Nanobody design against a Eubacteriales bis(5'-nucleosyl)-tetraphosphatase

The starting design is a 126-residue nanobody that sits on a mostly helical face of the symmetrical bis(5'-nucleosyl)-tetraphosphatase from Eubacteriales, using all three CDR loops and part of its framework. The structures and effects described here are computed predictions, and none has been checked in the laboratory.

Target: MTIDEIKSKLEKTLSKKRFKHSVGVMETAVELALINDVDRDKAAISGLLHDCAREVKGAEAFKACEKYGICIDEISRIQPSLLHGSIGAEIAKEEYGIKDPHILQAIKYHTTGRADMDMLEKIIFIADYIEPGRNFQGVEEARKEAFKNIDRVMLMALDKTISHIIEKKGLIHVDAINARNFILSHAIKCE

Starting design: QVQLVESGGALVQPGGSLRLSCAASGFTDDFYIMRWYRQAPGKEREWVAAIMSLTRIITYEDSVKGRFTISRDDARNTVYLQMNSLKPEDTAVYYCAALVLERPGGTGSTRSVTHWGQGTQVTVSS

Backbone model:
């Protein structure tokens, strides 16, 4: 499927708001890919499809996991909203014909991150965080840092997400913790 | 192929203004990132401002924020840097840069390439 064909099909299945967000993420991801020497088409497809499973909630999420053979970890069983990445990767594969494992990984882990993410995975995670539709306090600093050092923005985003979960006394997925620890121990360099 | 030509560098007094221009040509794709850099004598080249072609996100280095404005004229394929309230520490050679995708050797893979202009001298002195 071409990017235009994917875009057309996705527009029919998402709300207007989610589709606009998905296009914003696609455009941001393409610009980050240019900066980080990642394939433009992989970034565009990954960004466009990252949220394709967003409407799959509750019992539908568990049924989708059964259909696709997705293993549900203990945290995801309690908090099924975390399954959108995995389900989205399978929908991209089955409904959109995506075969590239790097694209599928970027969709799968866009919600939590993971240890030792490749650059495409980082790009999609960060594009979701900074796309032009975002207006949270601190987004301008995140955008500036993203075009200089994507790992610093990864840390900023993970810290904000984890702190928010702690404030809400929620469960933290171990993938998010592993992502943060990997960046701190391997990727971040002073200036 | 891709060519960037800066102009507008001059000698100005502190507090003065200049507008730098970067005329771009030879792009095979309308997708690229335009940046301004500067290099003072004896110092490393530093990033000043950037404008994204798709999202139109604009970013500035902290020391120029509020004084410098980057903009783009799509019809002329030209990027500008309006520099106001100039200080002696703004004295530098200013470079336009374009980050573009290119397909080397006709292979299937694309890669990012930075093209540089030759620079234009800005001097702020009383």
């Amino acid at each position: 499927m071409t990017i235009d064909e994917i875009k057309s099909k996705l527009e029919k299945t998402l709300s207007k708001k989610r589709f606009k967000h998905s296009v914003g993420v696609m455009e941001t991801a393409v610009e980050l890919a240019l900066i980080n020497d990642v394939d433009r088409d992989k970034a565009a497809i990954s960004g466009l499809l990252h949220d394709c499973a967003r409407e799959v909630k509750g019992a539908e999420a568990f049924k989708a996991c059964e259909k696709y053979g997705i293993c549900i970890d203990e945290i995801s069983r309690i908090q099924p909203s975390l399954l959108h990445g995995s389900i989205g990767a399978e929908i991209a594969k089955e409904e959109y014909g995506i075969k590239d494992p790097h694209i599928l990984q970027a969709i799968k882990y866009h919600t939590t991150g993971r240890a030792d993410m490749d650059m495409l995975e980082k790009i999609i995670f960060i594009a979701d965080y900074i796309e032009p539709g975002r207006n949270f306090q601190g987004v301008e600093e995140a955008r500036k840092e993203a075009f200089k050092n994507i790992d610093r923005v990864m840390l900023m985003a993970l810290d904000k997400t984890i702190s928010h979960i702690i404030e809400k006394k929620g469960l933290i997925h171990v993938d998010a913790i592993n992502a943060r620890n990997f960046i701190l121990s391997h990727a971040i360099k002073c200036e | 192929q891709v060519q960037l030509v800066e102009s507008g560098g001059a000698l100005v007094q502190p507090g003065g203004s200049l507008r730098l221009s970067c005329a771009a040509s030879g792009f095979t794709d309308d997708f690229y990132i335009m940046r301004w850099y500067r290099q003072a004598p004896g110092k490393e080249r530093e990033w000043v401002a950037a404008i994204m072609s798709l999202t139109r996100i604009i970013t500035y280095e902290d020391s120029v924020k509020g004084r410098f404005t980057i903009s783009r004229d799509d019809a002329r394929n030209t990027v500008y840097l309006q520099m106001n309230s100039l200080k002696p520490e703004d004295t530098a050679v200013y470079y336009c840069a374009a980050l573009v995708l290119e397909r080397p050797g006709g292979t299937g893979s694309t890669r990012s390439v930075t093209h540089w202009g030759q620079g234009t001298q800005v001097t702020v002195s009383s």

Numbering is sequential along each chain and follows no antibody scheme. In CDR1, F31 and I33 lie against the helix carrying target E31 and L34, while D29 forms a salt bridge with target R40. In CDR2, M52, L54 and T55 gather around target E31. CDR3 covers target L34 with L99, L101 and S112, and framework residues W47 and D62 meet target K144. Each variant is made from the parent, meaning the best design so far.

The first variant is Y32→I/M52→Y. In the parent, Y32 of CDR1 only grazes target L34, and M52 rests against target E31 and F147. The pair is predicted to destabilize the complex. No reliable pose emerges, and the effects of the two swaps cannot be separated.

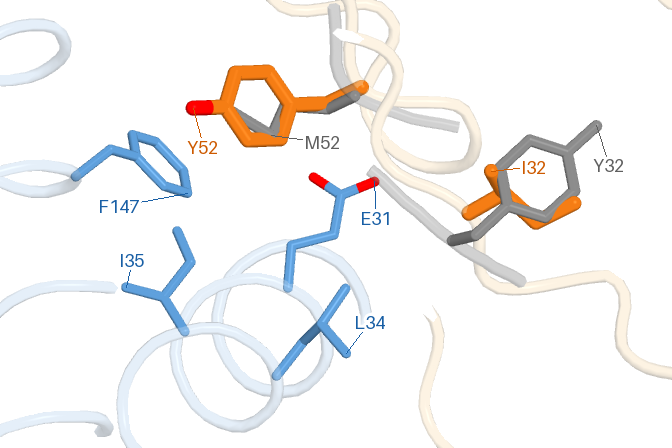
Y32→I/M52→Y, with old side chains in gray, new ones in orange and target E31, L34, I35 and F147 in blue. These views use one predicted model apiece and draw its polar contacts as dashes; a bond that most other predictions lack is treated as absent in the text.

S112→G removes a CDR3 side chain at a position that touches target L34 and D37 and hydrogen-bonds to both. The prediction is a less stable complex. The variant's placement is uncertain, but glycine has no hydroxyl to offer the backbone of target L34 and may also loosen the loop.

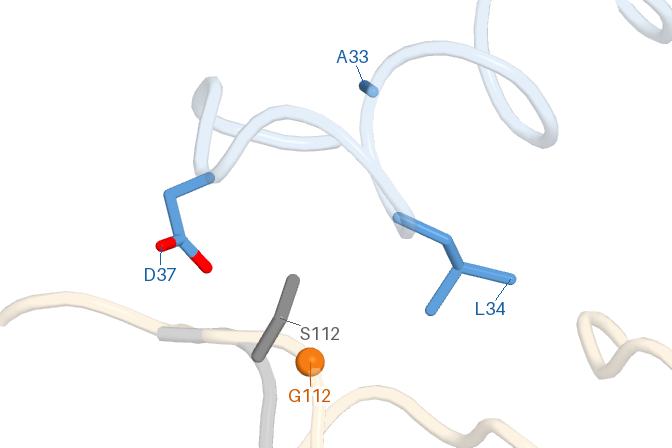
S112→G beside target A33, L34 and D37.

In CDR2, T59→E puts an acid where threonine lies against target K144. This swap is predicted to destabilize the complex. Glutamate beside lysine suggests a salt bridge, but there is no dependable structure to show one or to explain the loss.

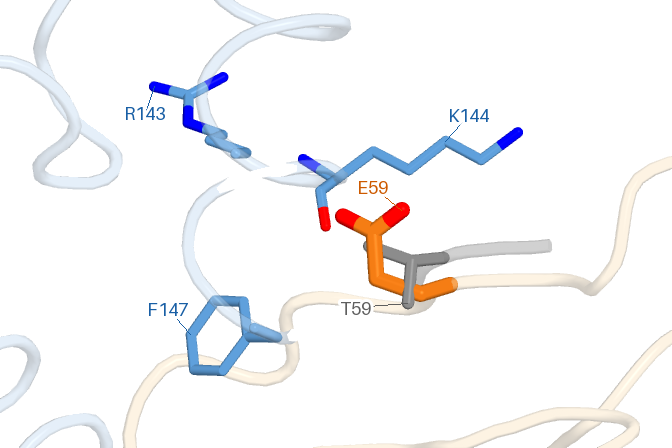
T59→E with target R143, K144 and F147.

I33→R replaces a CDR1 side chain nestled against target E31, L34 and I35. Strong destabilization is predicted. The binding geometry is unresolved; plausibly, a long, charged residue fits poorly against leucine and isoleucine, even with a glutamate nearby.

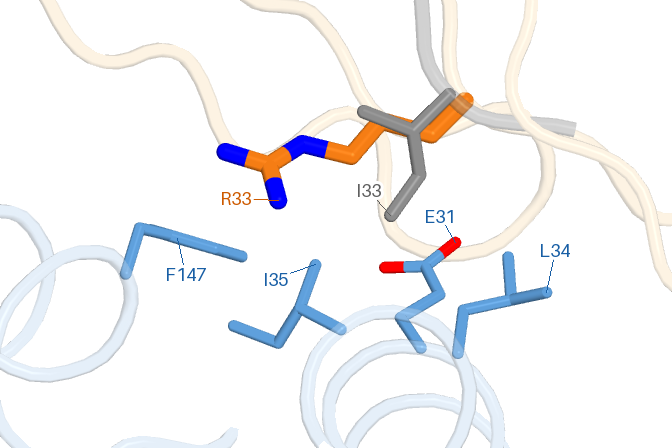
I33→R with target E31, L34, I35 and F147.

V100→P alters a CDR3 residue that only brushes target L34. The complex is predicted to be much less stable, and no trustworthy pose is found. Since valine contributes so little contact, the cost may come from proline restricting the loop's backbone.

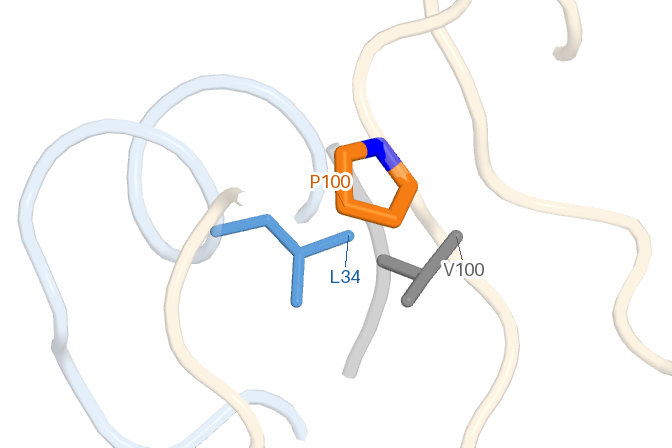
V100→P near target L34.

M52→R/L101→V changes the methionine against target E31 and F147 along with the CDR3 leucine against target L34 and R40. Predicted stability is essentially unchanged, so the parent stays. R52 keeps both of methionine's partners, forms a salt bridge with target E31 and hydrogen-bonds to the backbone of target R143. V101 retains target R40 but loses L34, while binder R103 and T110 gain polar contacts with target D39 to D41. These gains and losses may offset one another.

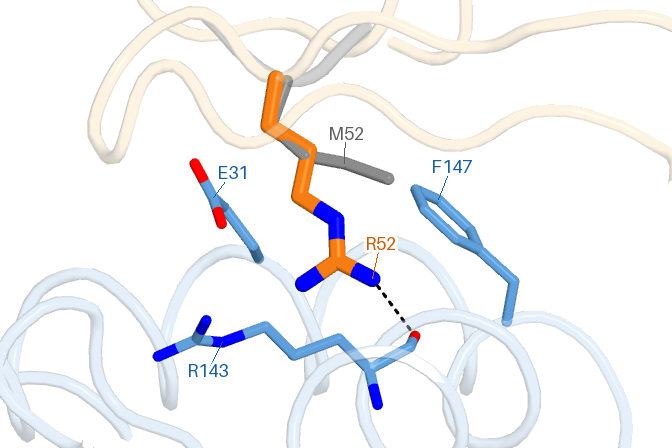
M52→R with target E31, R143 and F147.

F31→R exchanges the CDR1 ring that lies across target V30, E31, L34 and R40 for a positive side chain. It is predicted to destabilize the complex severely. With the pose in doubt, repulsion from target R40 is only a possible explanation.

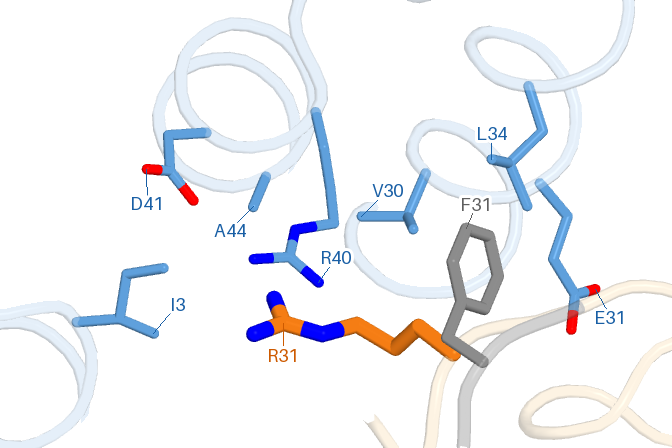
F31→R among target residues including V30, E31, L34 and R40.

P104→I/T107→S changes two CDR3 residues, neither in lasting contact with the target. Together they are predicted to stabilize the complex greatly, and this variant becomes the parent. The new residues make no consistent contact either, so direct interactions do not explain the gain. A change in the loop's preferred shape is possible, though neither swap can be credited alone.

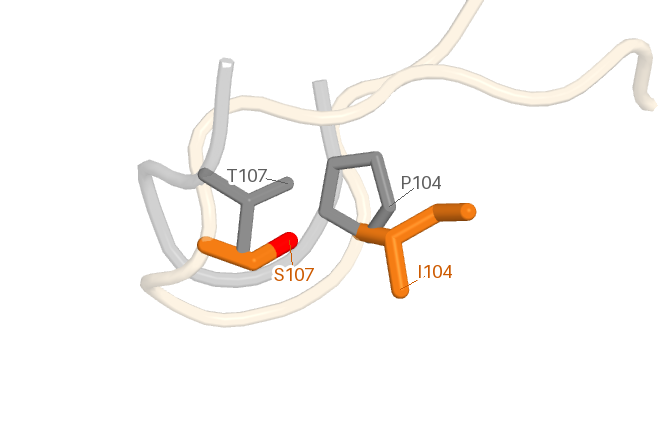
P104→I/T107→S, with no target residue near enough to draw.

V113→I slightly enlarges another CDR3 residue with no persistent target contact. A large loss of stability is predicted relative to the new parent. I113 also stays off the target, leaving the cause unclear, although it might disturb its binder neighbor S112.

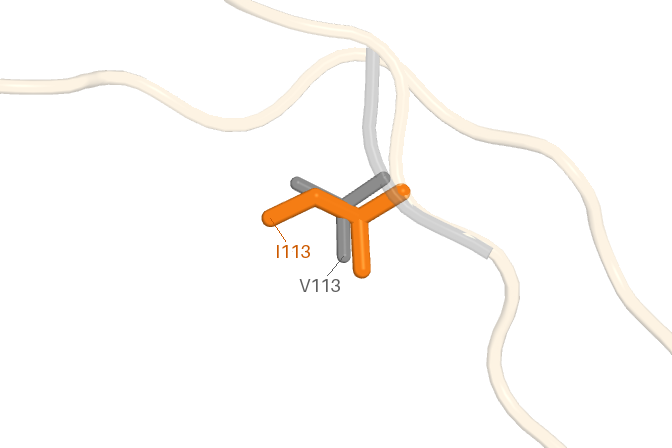
V113→I, with no target residue in drawing range.

I33→H brings a polar ring to the position that meets target E31, L34 and I35. The swap is predicted to destabilize the complex sharply. It yields no convincing pose, but together with the arginine result it suggests that this spot prefers a compact, nonpolar side chain.

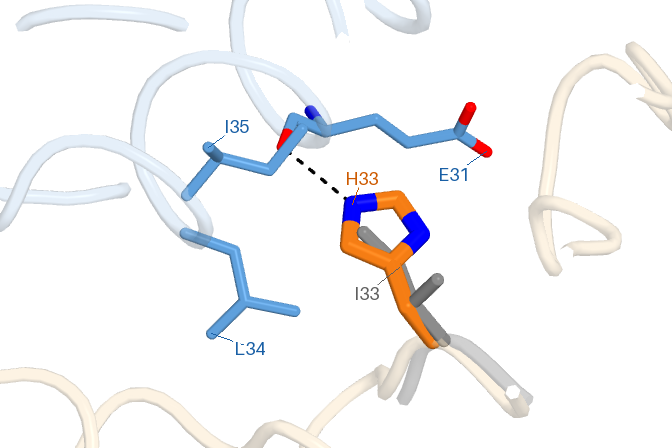
I33→H with target E31, L34 and I35.

I57→L/L99→I changes the branching of two side chains. In this parent, I57 of CDR2 touches target P132, R143 and F147, and L99 of CDR3 touches target L34 and I35. The computed complex is far less stable. L57 no longer reaches target F147, whereas I99 keeps the same partners. The lost aromatic contact may matter, but either swap could be responsible.

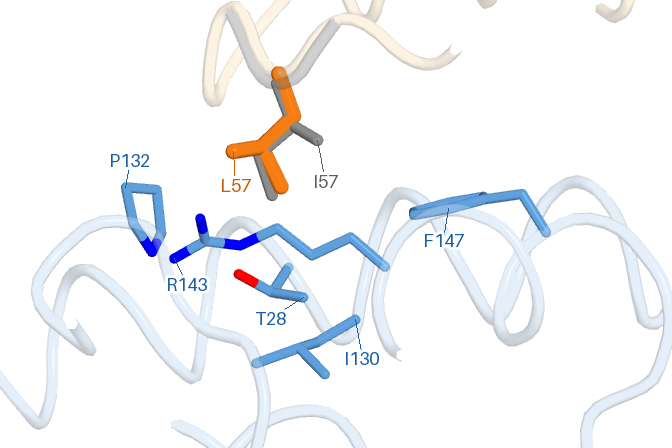
I57→L with target residues including P132, R143 and F147.

M52→K places lysine where methionine spans target E31 and F147. This is predicted to destabilize the complex substantially. K52 touches target E31 without forming a salt bridge and loses target F147. Binder I57 also loses that ring, and binder I33 loses target E31. The earlier arginine variant kept the ring contact and was tolerated, so lost packing seems a better explanation than positive charge alone.

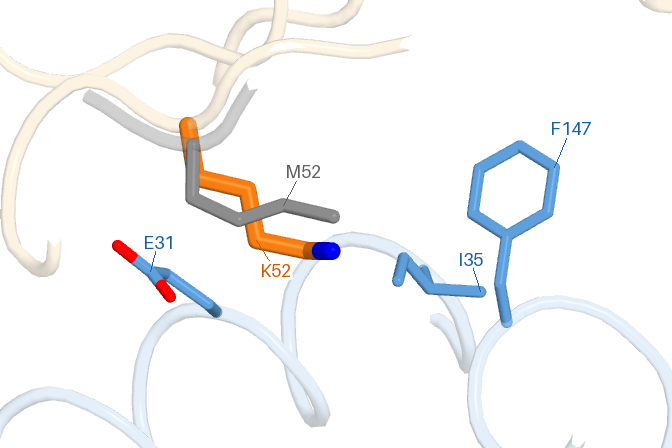
M52→K with target E31, I35 and F147.

Y32→H puts a smaller ring at the CDR1 position that skims target L34. It is predicted to stabilize the complex and is carried forward into the parent. H32 touches target L34 just as lightly, so the contacts offer no explanation; the effect may lie in how the loop itself is arranged.

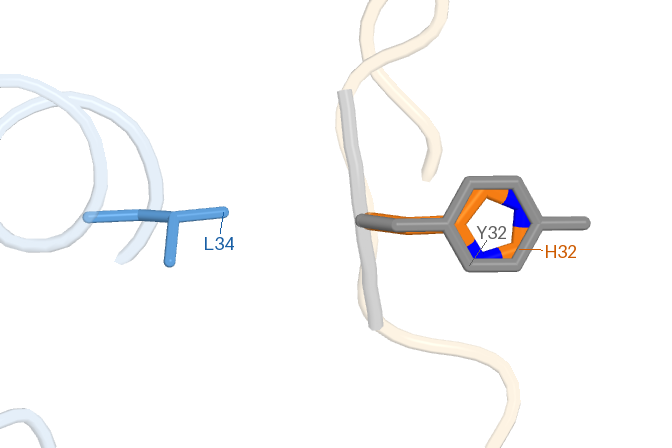
Y32→H near target L34.

T55→H enlarges a CDR2 residue that fits among target E27, T28, E31 and P132 and hydrogen-bonds to E31 through both backbone and side chain. Predicted stability falls steeply. H55 hydrogen-bonds to target T28 and E31, but the backbone bond is gone. Despite some new contacts elsewhere, binder F31 loses target E31 and L34, and binder L54 loses target V30. The larger ring probably shifts the way both loops sit on the helix.

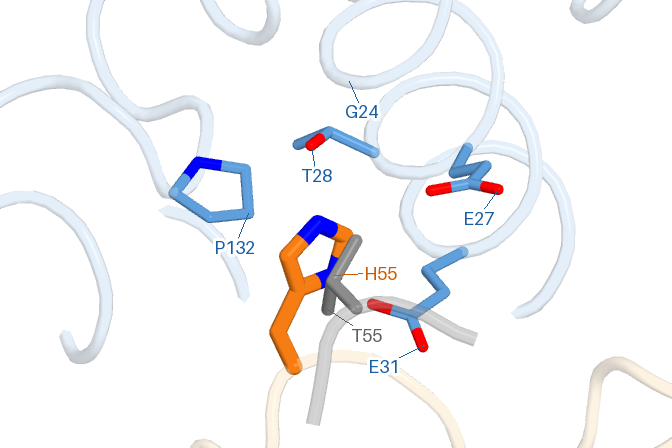
T55→H with target G24, E27, T28, E31 and P132.

Next door, L54→I reshapes a residue that lies along target E27, V30 and E31 and bonds to E31 through its backbone. The variant is predicted to destabilize the complex. I54 keeps the hydrogen bond but rests only against target E27, and binder F31, I33 and W47 also lose contacts, although F31 gains target E27. Branching closer to the backbone likely reduces the side chain's reach across the helix.

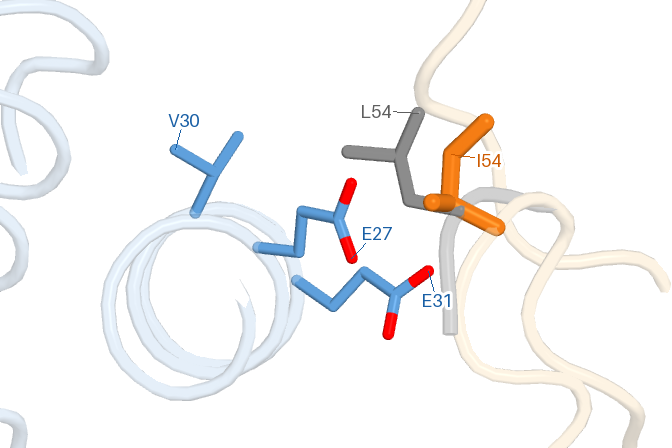
L54→I with target E27, V30 and E31.

F31→R is now made in the current parent, where the ring still covers target V30, E31, L34 and R40. Once more, the swap is predicted to destabilize the complex strongly. This time there is a pose to inspect: R31 keeps those neighbors and hydrogen-bonds to the backbone of target V30, but its charge sits close to target R40. Binder S53 gains a backbone bond to target E31, while binder L54 loses target V30. Repulsion and disturbed packing seem to outweigh the added hydrogen bonds.

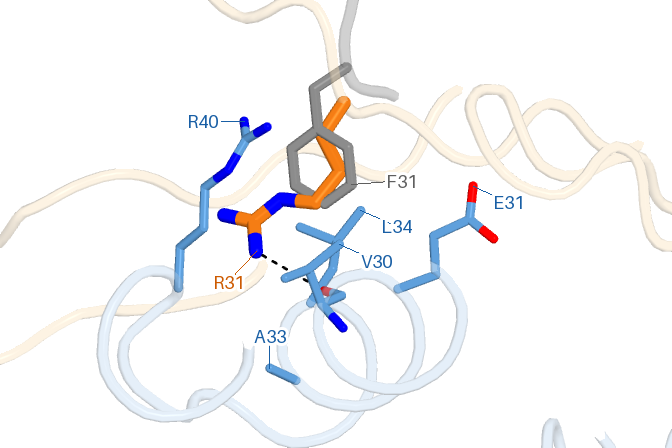
F31→R with target V30, E31, A33, L34 and R40.

F31→A cuts the same ring, lying over target V30, E31, L34 and R40, back to a methyl group. The complex is predicted to become more stable, making this the new parent. A31 has only glancing contact with the target and binder I33 loses target E31, but binder D30 gains a salt bridge with target R40. Removing the ring may give that charge pair room to form, without the competing charge that arginine brings.

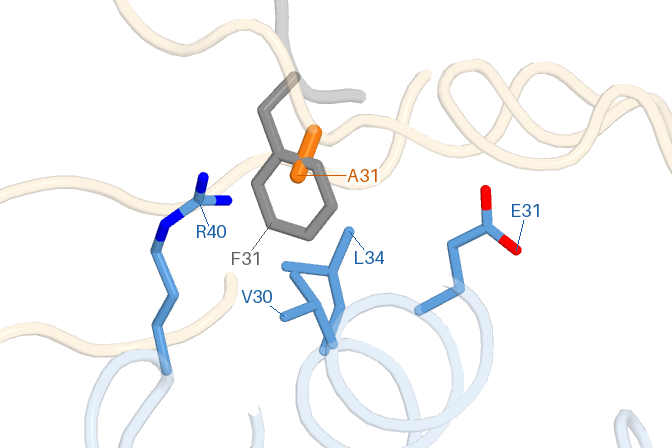
F31→A with target V30, E31, L34 and R40.

L101→I changes the branching of the CDR3 residue against target L34 and R40. The predicted effect is neutral, and the parent is retained. I101 keeps both partners. Elsewhere, binder R103 pairs with target D41 but also nears the like charge of target R40, and other contacts come and go, apparently in balance.

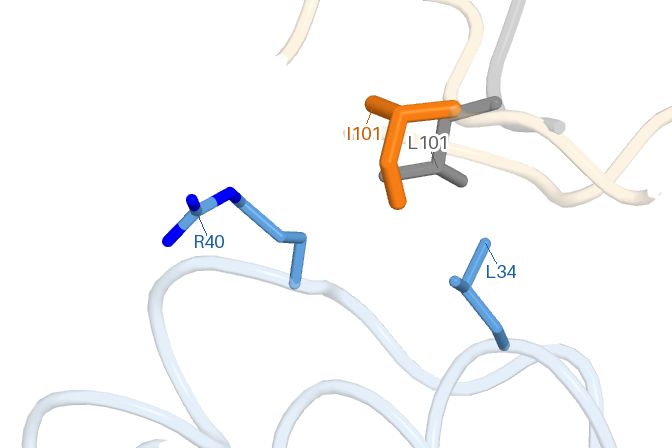
L101→I beside target L34 and R40.

The best design overall carries F31→A/Y32→H/P104→I/T107→S. Its interface is modelled with confidence, and its complex is predicted to be far more stable than that of the starting design.

Final design: QVQLVESGGALVQPGGSLRLSCAASGFTDDAHIMRWYRQAPGKEREWVAAIMSLTRIITYEDSVKGRFTISRDDARNTVYLQMNSLKPEDTAVYYCAALVLERIGGSGSTRSVTHWGQGTQVTVSS

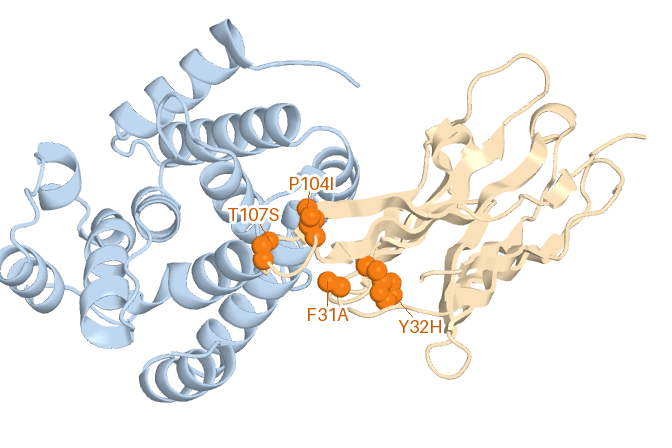
The final complex, with the target in pale blue, the binder in pale orange and side chains that differ from the start as orange spheres.

Against this target, the predictions favor a binder that surrounds target E31 and covers the nonpolar surface of target L34, I35 and F147. On the binder, that means a small hydrogen-bonding threonine at 55, leucine at 54 and aliphatic side chains at 33, 57, 99 and 101. Position 52 appears to need a side chain that spans target E31 and F147, as methionine does and as arginine does in a paired swap. At the edges, binder D29 and D30 pair with target R40, D62 pairs with target K144, and S112 hydrogen-bonds to target L34 and D37.

The predicted gains come from residues that end up making little or no contact: alanine at 31, histidine at 32, and I104 together with S107. The predictions argue against arginine at binder position 31, large polar residues at 33, lysine at 52, histidine at 55, glutamate at 59, proline at 100 and glycine at 112. Even conservative swaps deserve caution, since isoleucine is tolerated at 101 but is predicted to destabilize the complex at 54 and 113, as is changing the branching at 57 and 99 together.